# An antibody Fv against an Enterobacteriaceae tail fiber assembly protein

The site on this tail fiber assembly protein posed a problem of mixed chemistry. Aromatic side chains lay among acidic and basic ones, spread over strands, loops and a helical face, so a binder had to cover nonpolar surface while accommodating charges of both signs. All structures and outcomes here were computed, and binding was predicted, never measured.

Target sequence: HLVEDHRGKTVYDVASGDALFISELGPLPENVTWLSPDGECQKWNGTSWVKDAEAEKLFRVREAEETKNSLMQVASEHIAPLQDAGVLDIA

Starting Fv: VH: QVQLQESGGGLVNLGGSMTLSCVASGFLFDRYMMSWVRQTPEKTLELVAAITAKSGQAYYPDTLKGRVTISRDNAKKTLYLQMSSLNFEDTALYYCARFKGHSQVIDYWGQGTTVTVSS VL: DIELTQSPPSLPVSLGDQVSISCRSSQSLLDANGDNLLHWYLQKPGQSPKLVIYKASTRDSGVPDRFSGSGSGTDFTLKISRVAAEDLGLYFCSQNLQMPWTFGSGTKLEIK

Modelled complex:
Amino acid sequence: HLVEDHRGKTVYDVASGDALFISELGPLPENVTWLSPDGECQKWNGTSWVKDAEAEKLFRVREAEETKNSLMQVASEHIAPLQDAGVLDIA
Amino acid sequence: QVQLQESGGGLVNLGGSMTLSCVASGFLFDRYMMSWVRQTPEKTLELVAAITAKSGQAYYPDTLKGRVTISRDNAKKTLYLQMSSLNFEDTALYYCARFKGHSQVIDYWGQGTTVTVSS
Amino acid sequence: DIELTQSPPSLPVSLGDQVSISCRSSQSLLDANGDNLLHWYLQKPGQSPKLVIYKASTRDSGVPDRFSGSGSGTDFTLKISRVAAEDLGLYFCSQNLQMPWTFGSGTKLEIK
């Protein structure tokens, strides 16, 4: 009785695009593909990853917010010492 | 602007334990697979652990399994590596690494934090 | 584990030279989709590694076109057509076909 051996390989969940590391003997799990998504905003159409325009819009908004938050954190780290010393007062 | 900043390295006694941290900013941390890769004094690069973005599934090489743990806190945008039973071969510069969705190739490396195991 | 053997280990050059770096894999790196899962990184002195070429031949964004990659299966080559000062450092190949993902031993590109 032979079993499939995919151990050490990586597959991708078709719903989420998340990687799945194969560590067990046997057939592949349901709903996976050998094809990695090309980018963060892809959806599976049954045979390939295709661009998901709506997800891309949401991703871009979230990414811009994350970049803004990162820049605000850097600015705060430079301003907080000045506020502590009485140089700046920010509402 | 992607940033990965490691910390927690330093001098540790043989057989000891330590936890490394990597704080991420400038990207949607919860969407990326992450890993720890170390560089030995001989400049050899070795995978230490990898962790998937959503499910949090971890991979460890057989030589390290049982004494390292990778974890992530997506709310804090922080990746962790816990190591125990440290030996001299664990002396290395430890990098936090981000993977890109295409081909699962590492596309950003942090600056690294040095672990030195001494007797 | 898949072993990656790089040659030469050290490559002394003059600026403007054309150079080639070899990476040989103990197993084919061709995946079921026809992609070669072999990647090249450059670690400049005092810096962390940076991606140069992925999937054997695709340049990462911002990488000058004097860098090119070629090869398939087990034998891969990184070529730099006119070495510039910013190209000096330690080059690694890497594979992600089979866990554990592994790295080559490195090739140091330095001024002779």
């Amino acid at each position: 009785h032979l079993v499939e051996d995919h151990r050490g390989k990586t597959v991708y969940d078709v719903a989420s695009g998340d990687a799945l590391f194969i560590s067990e003997l046997g057939p592949l799990p349901e709903n996976v593909t050998w094809l990695s998504p090309d980018g963060e905003c892809q959806k599976w159409n049954g045979t390939s990853w295709v661009k998901d325009a709506e997800a891309e819009k949401l991703f871009r908004v979230r990414e811009a917010e994350e970049t803004k938050n990162s820049l605000m954190q850097v600015a705060s780290e430079h301003i907080a010492p000045l506020q502590d010393a009485g140089v700046l007062d920010i509402a | 602007q992607v940033q990965l900043q490691e910390s927690g390295g330093g001098l540790v006694n043989l057989g000891g334990s330590m936890t490394l941290s990597c704080v991420a900013s400038g990207f949607l941390f919860d969407r990326y697979m992450m890993s720890w890769v170390r560089q030995t004094p001989e400049k050899t690069l070795e995978l230490v652990a990898a962790i998937t973005a959503k499910s949090g599934q971890a991979y460890y090489p057989d030589t390290l399994k049982g004494r390292v743990t990778i974890s992530r806190d997506n709310a804090k945008k922080t990746l962790y590596l816990q190591m125990s039973s440290l030996n001299f071969e664990d002396t290395a510069l430890y990098y936090c690494a981000r993977f890109k969705g295409h081909s699962q190739v590492i596309d950003y490396w942090g600056q690294g934090t040095t672990v030195t195991v001494s007797s | 584990d898949i072993e990656l053997t790089q040659s030469p280990p050290s490559l002394p050059v003059s600026l403007g030279d054309q150079v080639s770096i070899s990476c040989r894999s103990s197993q084919s790196l061709l995946d079921a989709n026809g992609d070669n899962l072999l990647h090249w990184y450059l670690q400049k002195p005092g810096q962390s590694p940076k991606l140069v070429i992925y999937k054997a031949s695709t340049r990462d964004s911002g990488v000058p076109d004097r860098f090119s990659g070629s090869g398939s299966g087990t034998d891969f080559t990184l070529k730099i057509s006119r070495v510039a000062a910013e190209d000096l450092g330690l080059y690694f190949c890497s594979q992600n076909l089979q866990m554990p993902w592994t790295f080559g031993s490195g090739t140091k590109l330095e001024i002779k």

Numbering is sequential along each chain. Binder residues carry VH or VL, and unprefixed residues belong to the target.

## CDR-H1, CDR-H2 and the edges of the site

The first variant, VH Phe27Met/Tyr32Ser/Thr52Asn/Ser103Asn, left predicted binding about level with the starting design. VH Ser32 gave up the tyrosine's hydrogen bond and packing with Glu40. VH Asn52 exchanged packing on Ala19 and Phe21 for hydrogen bonds to Asp18 and the Ala19 backbone, which may have compensated. The other changed positions had little contact before or after.

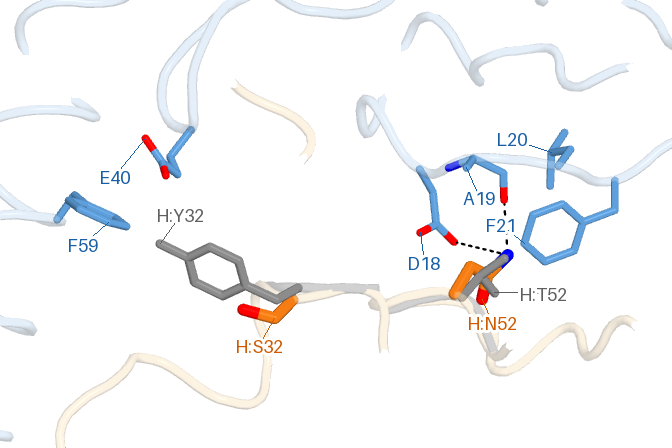
VH Thr52Asn and Tyr32Ser near Asp18, Ala19, Phe21 and Glu40, with old side chains gray, new ones orange and target residues blue. In every panel, a dashed line is a polar contact in that particular model; the description keeps to bonds found in a majority of the models.

VH Asp30Glu with VL Asn33Ser also made no appreciable difference to predicted binding. The longer acid in CDR-H1 kept the salt bridge to Arg62, while the smaller serine in CDR-L1 lost most of the packing on Leu35. Both changes were evidently tolerated.

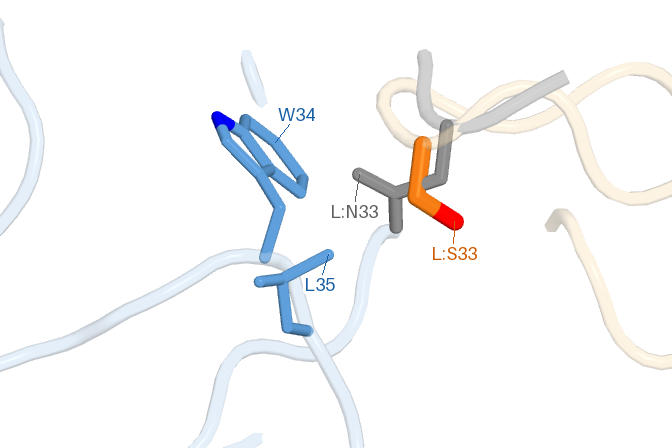
VL Asn33Ser beside Trp34 and Leu35.

For VH Leu28Ile/Ser55Gly/His102Lys with VL Gln98Leu, the prediction was again flat. VH Ile28 still covered Phe59 and Arg62, but VH Gly55 lost the serine's hydrogen bonds to Asp18, and VL Leu98 lost the glutamine's to Lys9 and the Arg7 backbone. VH Lys102, like the histidine, only skimmed the loop around Pro37.

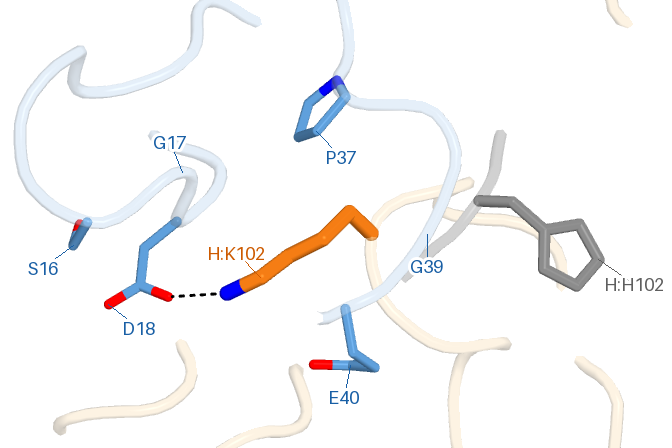
VH His102Lys near Asp18, Pro37, Gly39 and Glu40, with the old binder laid onto the new pose.

VH Gly26Thr/Tyr59Gly/Gly101Asp with VL Gln98Leu brought neither a predicted gain nor a loss. VH Thr26 added a backbone hydrogen bond to Ser70, VH Gly59 gave up the tyrosine's packing on Phe21, and VH Asp101 only grazed Glu40. VL Leu98 lay against Gly8 and Lys9 without hydrogen bonding. The starting design remained the best design so far.

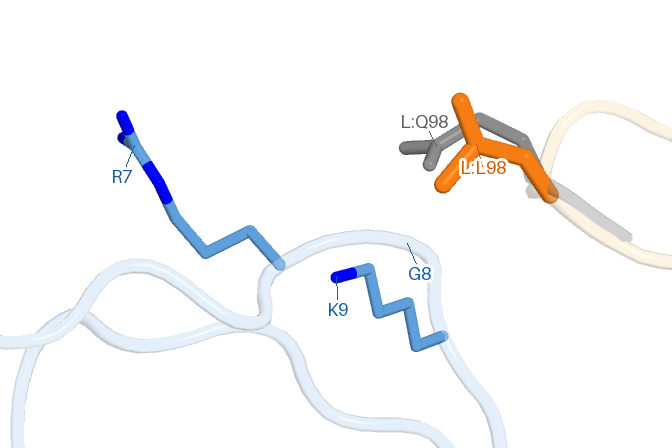
VL Gln98Leu against Arg7, Gly8 and Lys9.

## CDR-H3 and the acidic patch

VH Leu28Pro/His102Lys/Gln104Thr with VL Leu97Glu produced a predicted gain and became the best design so far. Where the histidine had hardly made contact, VH Lys102 packed along Gly17, Pro37, Gly39 and Glu40 and formed salt bridges with Asp18 and Glu40. VL Glu97 replaced a loosely placed leucine with a salt bridge to Lys9. VH Pro28 extended the helix contact to Glu66, and VH Thr104 settled on Thr10.

Matching the target's charges was a plausible explanation, although no change was isolated. The same lysine had formed no salt bridge in the earlier variant, so its placement probably depended on the accompanying changes.

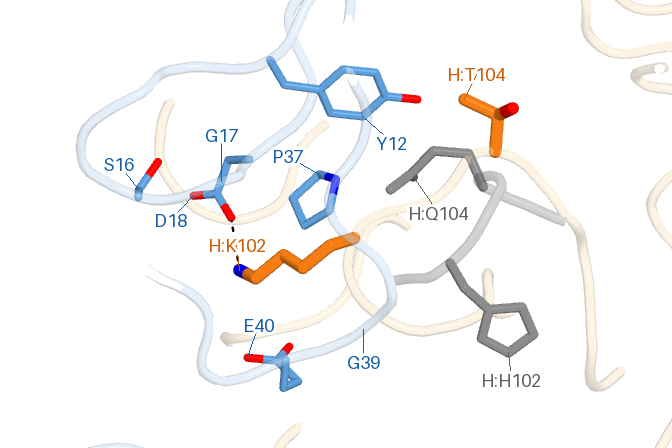
VH His102Lys and Gln104Thr near Tyr12, Asp18, Pro37 and Glu40, with the old binder laid onto the new pose.

Adding VH Phe27Met/Ser103Asn to this design left the prediction essentially unchanged. VH Met27 remained at the fringe of Glu66, and VH Asn103 lost the serine's faint contact with Tyr12. The salt bridge from VH Lys102 to Asp18 disappeared, perhaps offset by CDR-H2 backbone hydrogen bonds to the same acid.

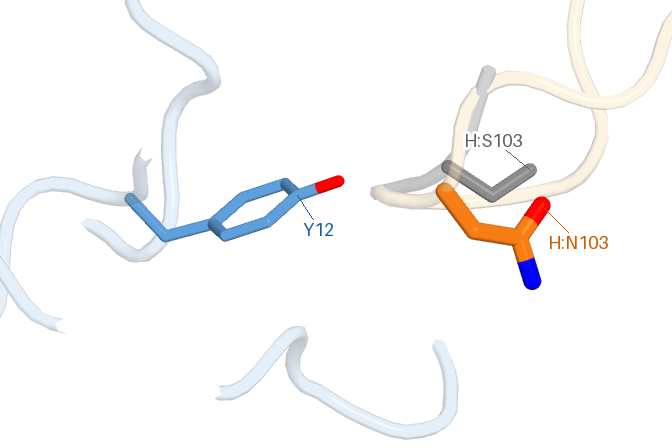
VH Ser103Asn near Tyr12.

VH Arg31Ile/Phe99Glu gave a predicted gain and was carried forward as the best design so far. VH Ile31 kept the packing on Glu40 and Phe59 but gave up the arginine's salt bridge to Glu40. VH Tyr32 now hydrogen-bonded to that acid, and the VH Ser103 backbone to Tyr12.

A nonpolar side chain may have suited Phe59 while avoiding repulsion from Arg62, which had lain close to the arginine in the starting design. Neither residue at VH 99 made steady contact with the target, so any contribution there was probably indirect. The two changes were not separated.

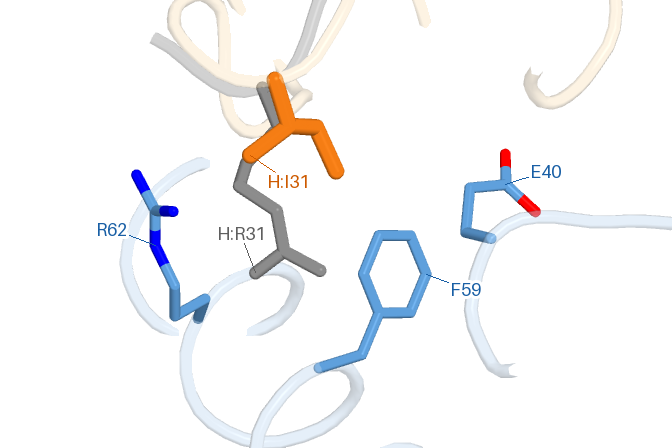
VH Arg31Ile among Glu40, Phe59 and Arg62.

A predicted loss followed VH Gly56Asn/Gly101Ser. VH Asn56 merely brushed Leu20. VH Ser101 packed on Glu40 and hydrogen-bonded to it, where the glycine had had little contact, but VH Tyr32 lost its own hold on that residue. The new bond may have displaced a more useful interaction.

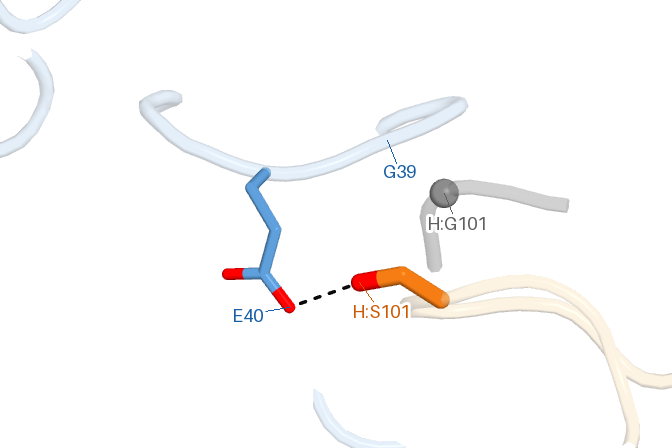
VH Gly101Ser beside Gly39 and Glu40.

## The helical face and the Phe21 pocket

VH Pro28Ser/Ala53Ile/Thr104Asn with VL Met99Ile caused a large predicted loss. VH Ser28 traded packing on Phe59 and Arg62 for hydrogen bonds to Glu63, and VH Asn104 traded packing on Tyr12 for a hydrogen bond. VH Ile53 gained a backbone bond to Asp18, while VH Lys102 lost its salt bridge there. VL Ile99 preserved the methionine's contacts. The added polar bonds apparently could not make up for the lost packing and charge pairing.

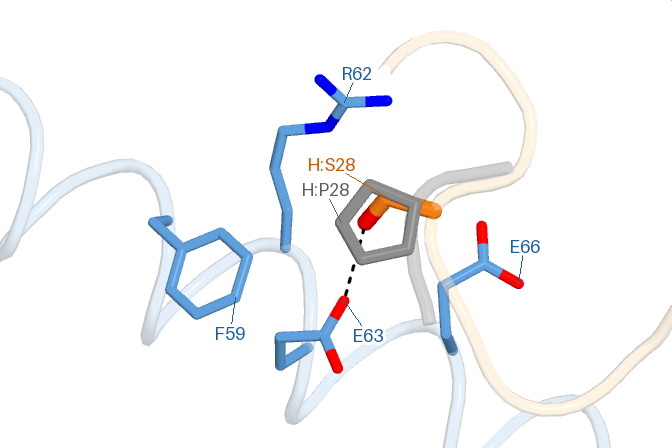
VH Pro28Ser near Phe59, Arg62, Glu63 and Glu66.

With VH Met33Val/Gly101Ser, the result was a predicted loss. The shorter VH Val33 scarcely reached Phe21, on which the methionine had packed. VH Ser101 bonded to Glu40 and the Gly39 backbone, but VH Tyr32 again lost packing on Glu40, and CDR-H3 lost its bond and packing with Tyr12.

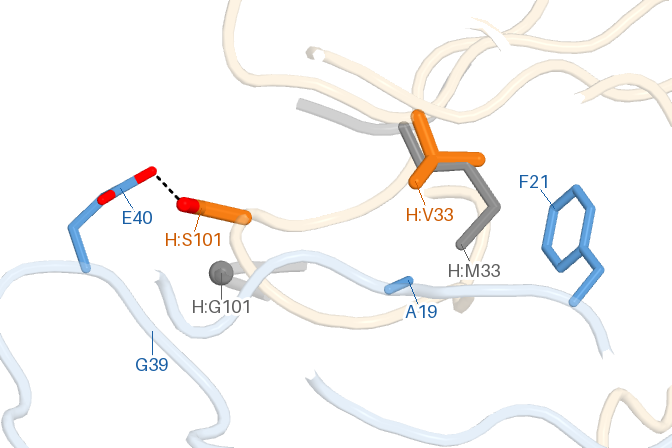
VH Gly101Ser and Met33Val with Ala19, Phe21, Gly39 and Glu40.

VH Tyr59His/Ser103Asn also came out as a predicted loss. VH His59 still packed on Phe21, but VH Asn103 lacked the serine's backbone hydrogen bond to Tyr12, and VL Asn33 let go of Trp34. The asparagine change had been tolerated in designs without that Tyr12 bond, so it may have become costly only once the bond existed. The histidine could also have contributed.

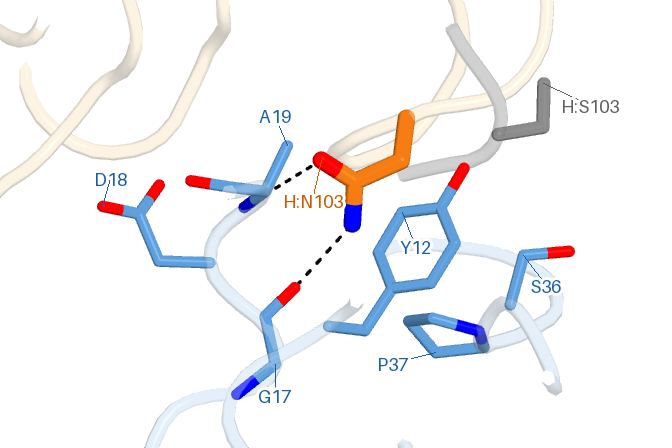
VH Ser103Asn near Tyr12, Ser36 and Pro37.

The variant VH Lys54His/Gly101Glu/Lys102Ser with VL Gln98Thr showed a predicted loss. VH Ser102 retained packing on Pro37 but lacked the length and charge to pair with Asp18, and VH Glu101 put an acid near Glu40. Both changes plausibly fitted this acidic patch poorly. VH His54 gained contact with Ser16 and Asp18, while VL Thr98 kept the bond to Lys9 but lost the one to Arg7.

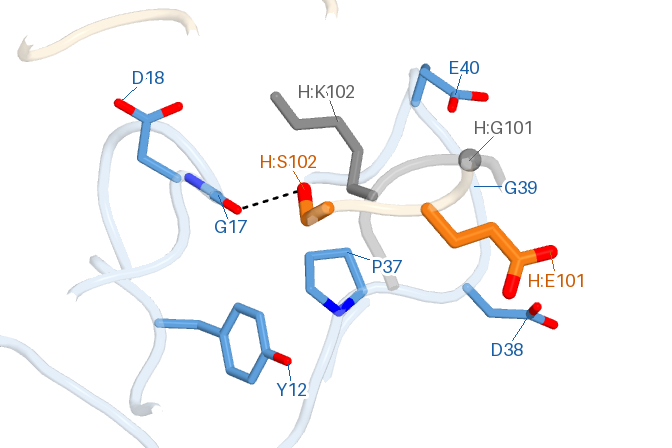
VH Lys102Ser and Gly101Glu near Asp18, Pro37, Gly39 and Glu40.

VH Met33Val/Gly56Asn made little predicted difference, although VH Val33 again drew back from Phe21 and VH Asn56 only grazed Leu20. Each change had earlier accompanied VH Gly101Ser in a losing variant. Their tolerance together pointed to that serine as the likely cause of both losses, despite its extra hydrogen bonding.

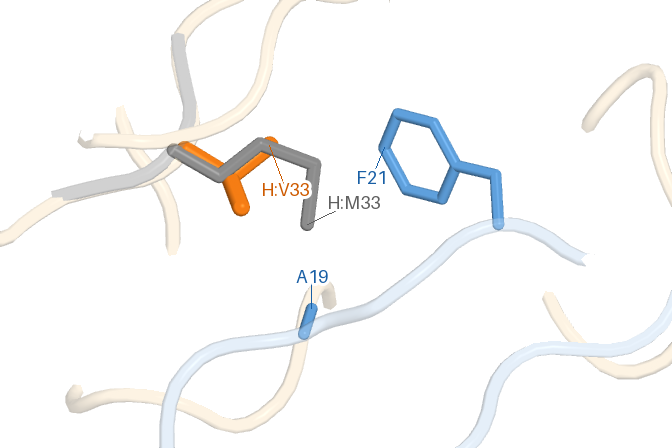
VH Met33Val beside Ala19 and Phe21.

Predicted binding held steady with VH Pro28Ile/Lys54Asn/Gln57Asn and VL Gln98Leu. VH Ile28 preserved the packing on Phe59 and Arg62 that serine had lost, consistent with a preference for nonpolar side chains there. VH Asn57 kept the glutamine's packing and hydrogen bond with Phe21, and VH Asn54 forfeited only a faint contact with Asp18. VL Leu98 again replaced hydrogen bonds with packing.

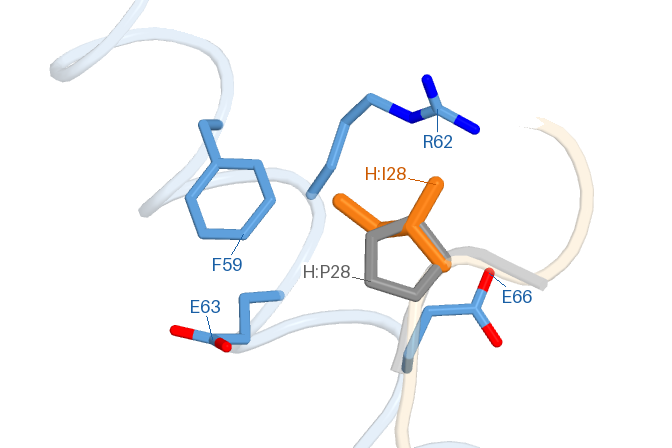
VH Pro28Ile against Phe59, Arg62, Glu63 and Glu66.

## CDR-L3, CDR-H3 and their charged partners

VH Thr104Ser with VL Glu97Leu/Gln98Asn/Met99Asp led to a large predicted loss. VL Leu97 could not maintain the salt bridge to Lys9, and VL Asn98 bonded to Lys9 but no longer to Arg7. VL Asp99 kept the backbone bond to Gly8 but lost the packing on Phe21, an unsuitable partner for a carboxylate. VH Ser104 also lost Tyr12, so the cost could not be assigned to one change.

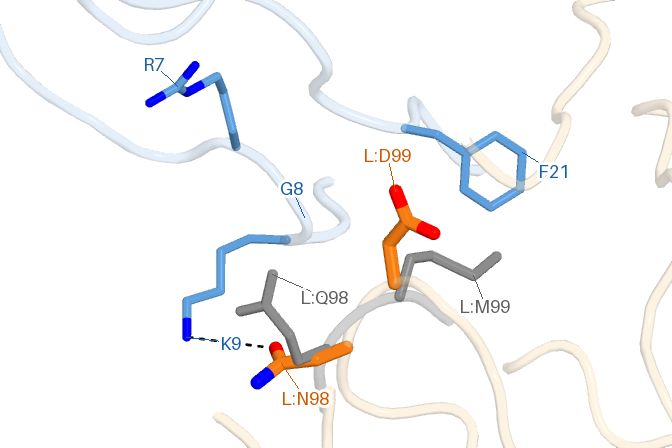
VL Gln98Asn and Met99Asp near Arg7, Gly8, Lys9 and Phe21.

A predicted loss came with VH Ile31Val/Ser55Gly/Ser103Gly and VL Glu97Trp. VH Val31 retained packing on Glu40 and Phe59, and VH Gly55 had little contact to lose. More likely causes were VH Gly103, which lacked the Tyr12 bond, and VL Trp97, which hardly met Lys9 and could not pair with its charge.

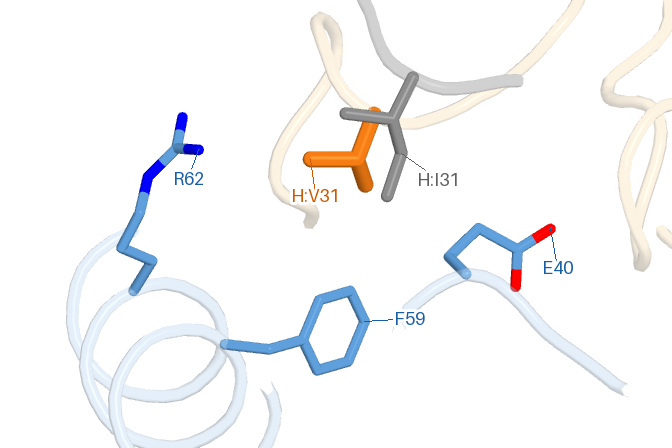
VH Ile31Val among Glu40, Phe59 and Arg62.

VH Tyr59Ile/Lys102Asp resulted in a large predicted loss. VH Ile59 still packed on Phe21, whereas VH Asp102 lost the salt bridge to Asp18 and the packing on Gly17 and Pro37. The bond from VH Ser103 to Tyr12 went too. Reversing the charge beside an acidic patch was the likelier cause, and fitted the smaller loss in the variant with neutral serine there.

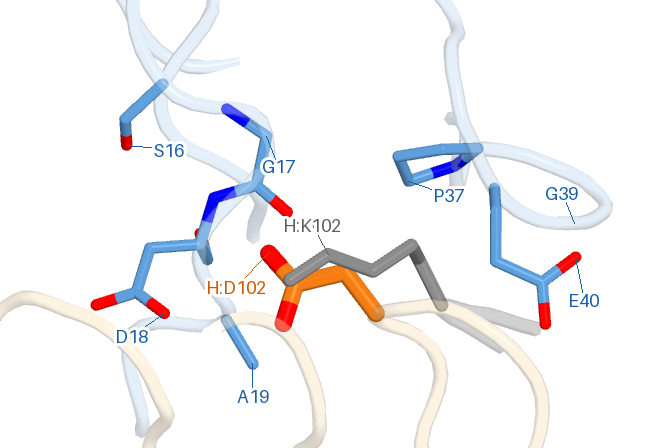
VH Lys102Asp near Gly17, Asp18, Pro37 and Glu40.

For VH Ser55Thr/Gly101Ile with VL Glu97Leu/Gln98Leu, the predicted loss was large. VH Thr55 gained packing on Leu20. VH Ile101 pressed against Gly39 and Glu40, while VH Ile31 lost its packing and VH Tyr32 its hydrogen bond with Glu40. VL Leu97 gave up the Lys9 salt bridge. VL Leu98 again lacked the glutamine's bonds but had been tolerated before, which put more suspicion on VH Ile101 and VL Leu97.

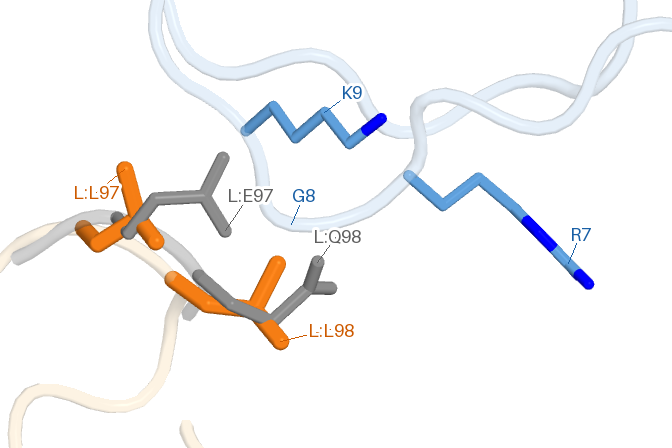
VL Gln98Leu and Glu97Leu beside Arg7, Gly8 and Lys9.

## What the target wants from a binder

The best design overall carried VH Leu28Pro/Arg31Ile/Phe99Glu/His102Lys/Gln104Thr and VL Leu97Glu. It showed a predicted gain over the start, with a confidently modelled interface.

Its sequence: VH: QVQLQESGGGLVNLGGSMTLSCVASGFPFDIYMMSWVRQTPEKTLELVAAITAKSGQAYYPDTLKGRVTISRDNAKKTLYLQMSSLNFEDTALYYCAREKGKSTVIDYWGQGTTVTVSS VL: DIELTQSPPSLPVSLGDQVSISCRSSQSLLDANGDNLLHWYLQKPGQSPKLVIYKASTRDSGVPDRFSGSGSGTDFTLKISRVAAEDLGLYFCSQNEQMPWTFGSGTKLEIK

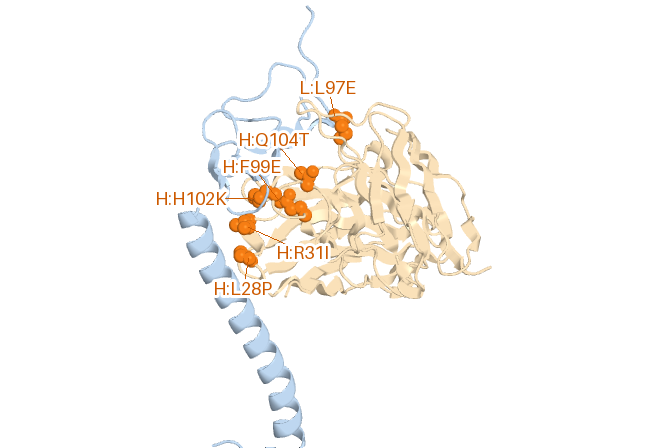
The whole final complex, with the target pale blue, the binder pale orange and side chains that differ from the start as orange spheres.

The predictions favored complementary charges: lysine at VH 102 for Asp18 and glutamate at VL 97 for Lys9. Once these were in place, every variant that replaced either showed a predicted loss, though always alongside other changes. VH Asp30 and framework VH Lys77 supplied further salt bridges, to Arg62 and Glu66.

Nonpolar side chains were favored over Phe59, with proline or isoleucine at VH 28 and isoleucine at VH 31, beside VH Tyr32 bonded to Glu40. Phe21 was enclosed by VH Met33, VH Ala50, VH Thr52, VH Gln57, VH Tyr59 and VL Met99, a pocket that tolerated some trimming. In CDR-H3, the predictions favored keeping VH Ser103 and VH Thr104 against Tyr12, and glycine at VH 101, where aspartate had been tolerated only in the starting design.

The predictions argued against an acid at VH 102 or VL 99, an uncharged residue at VL 97, crowding Glu40 from VH 101, and trading aromatic packing for extra hydrogen bonds.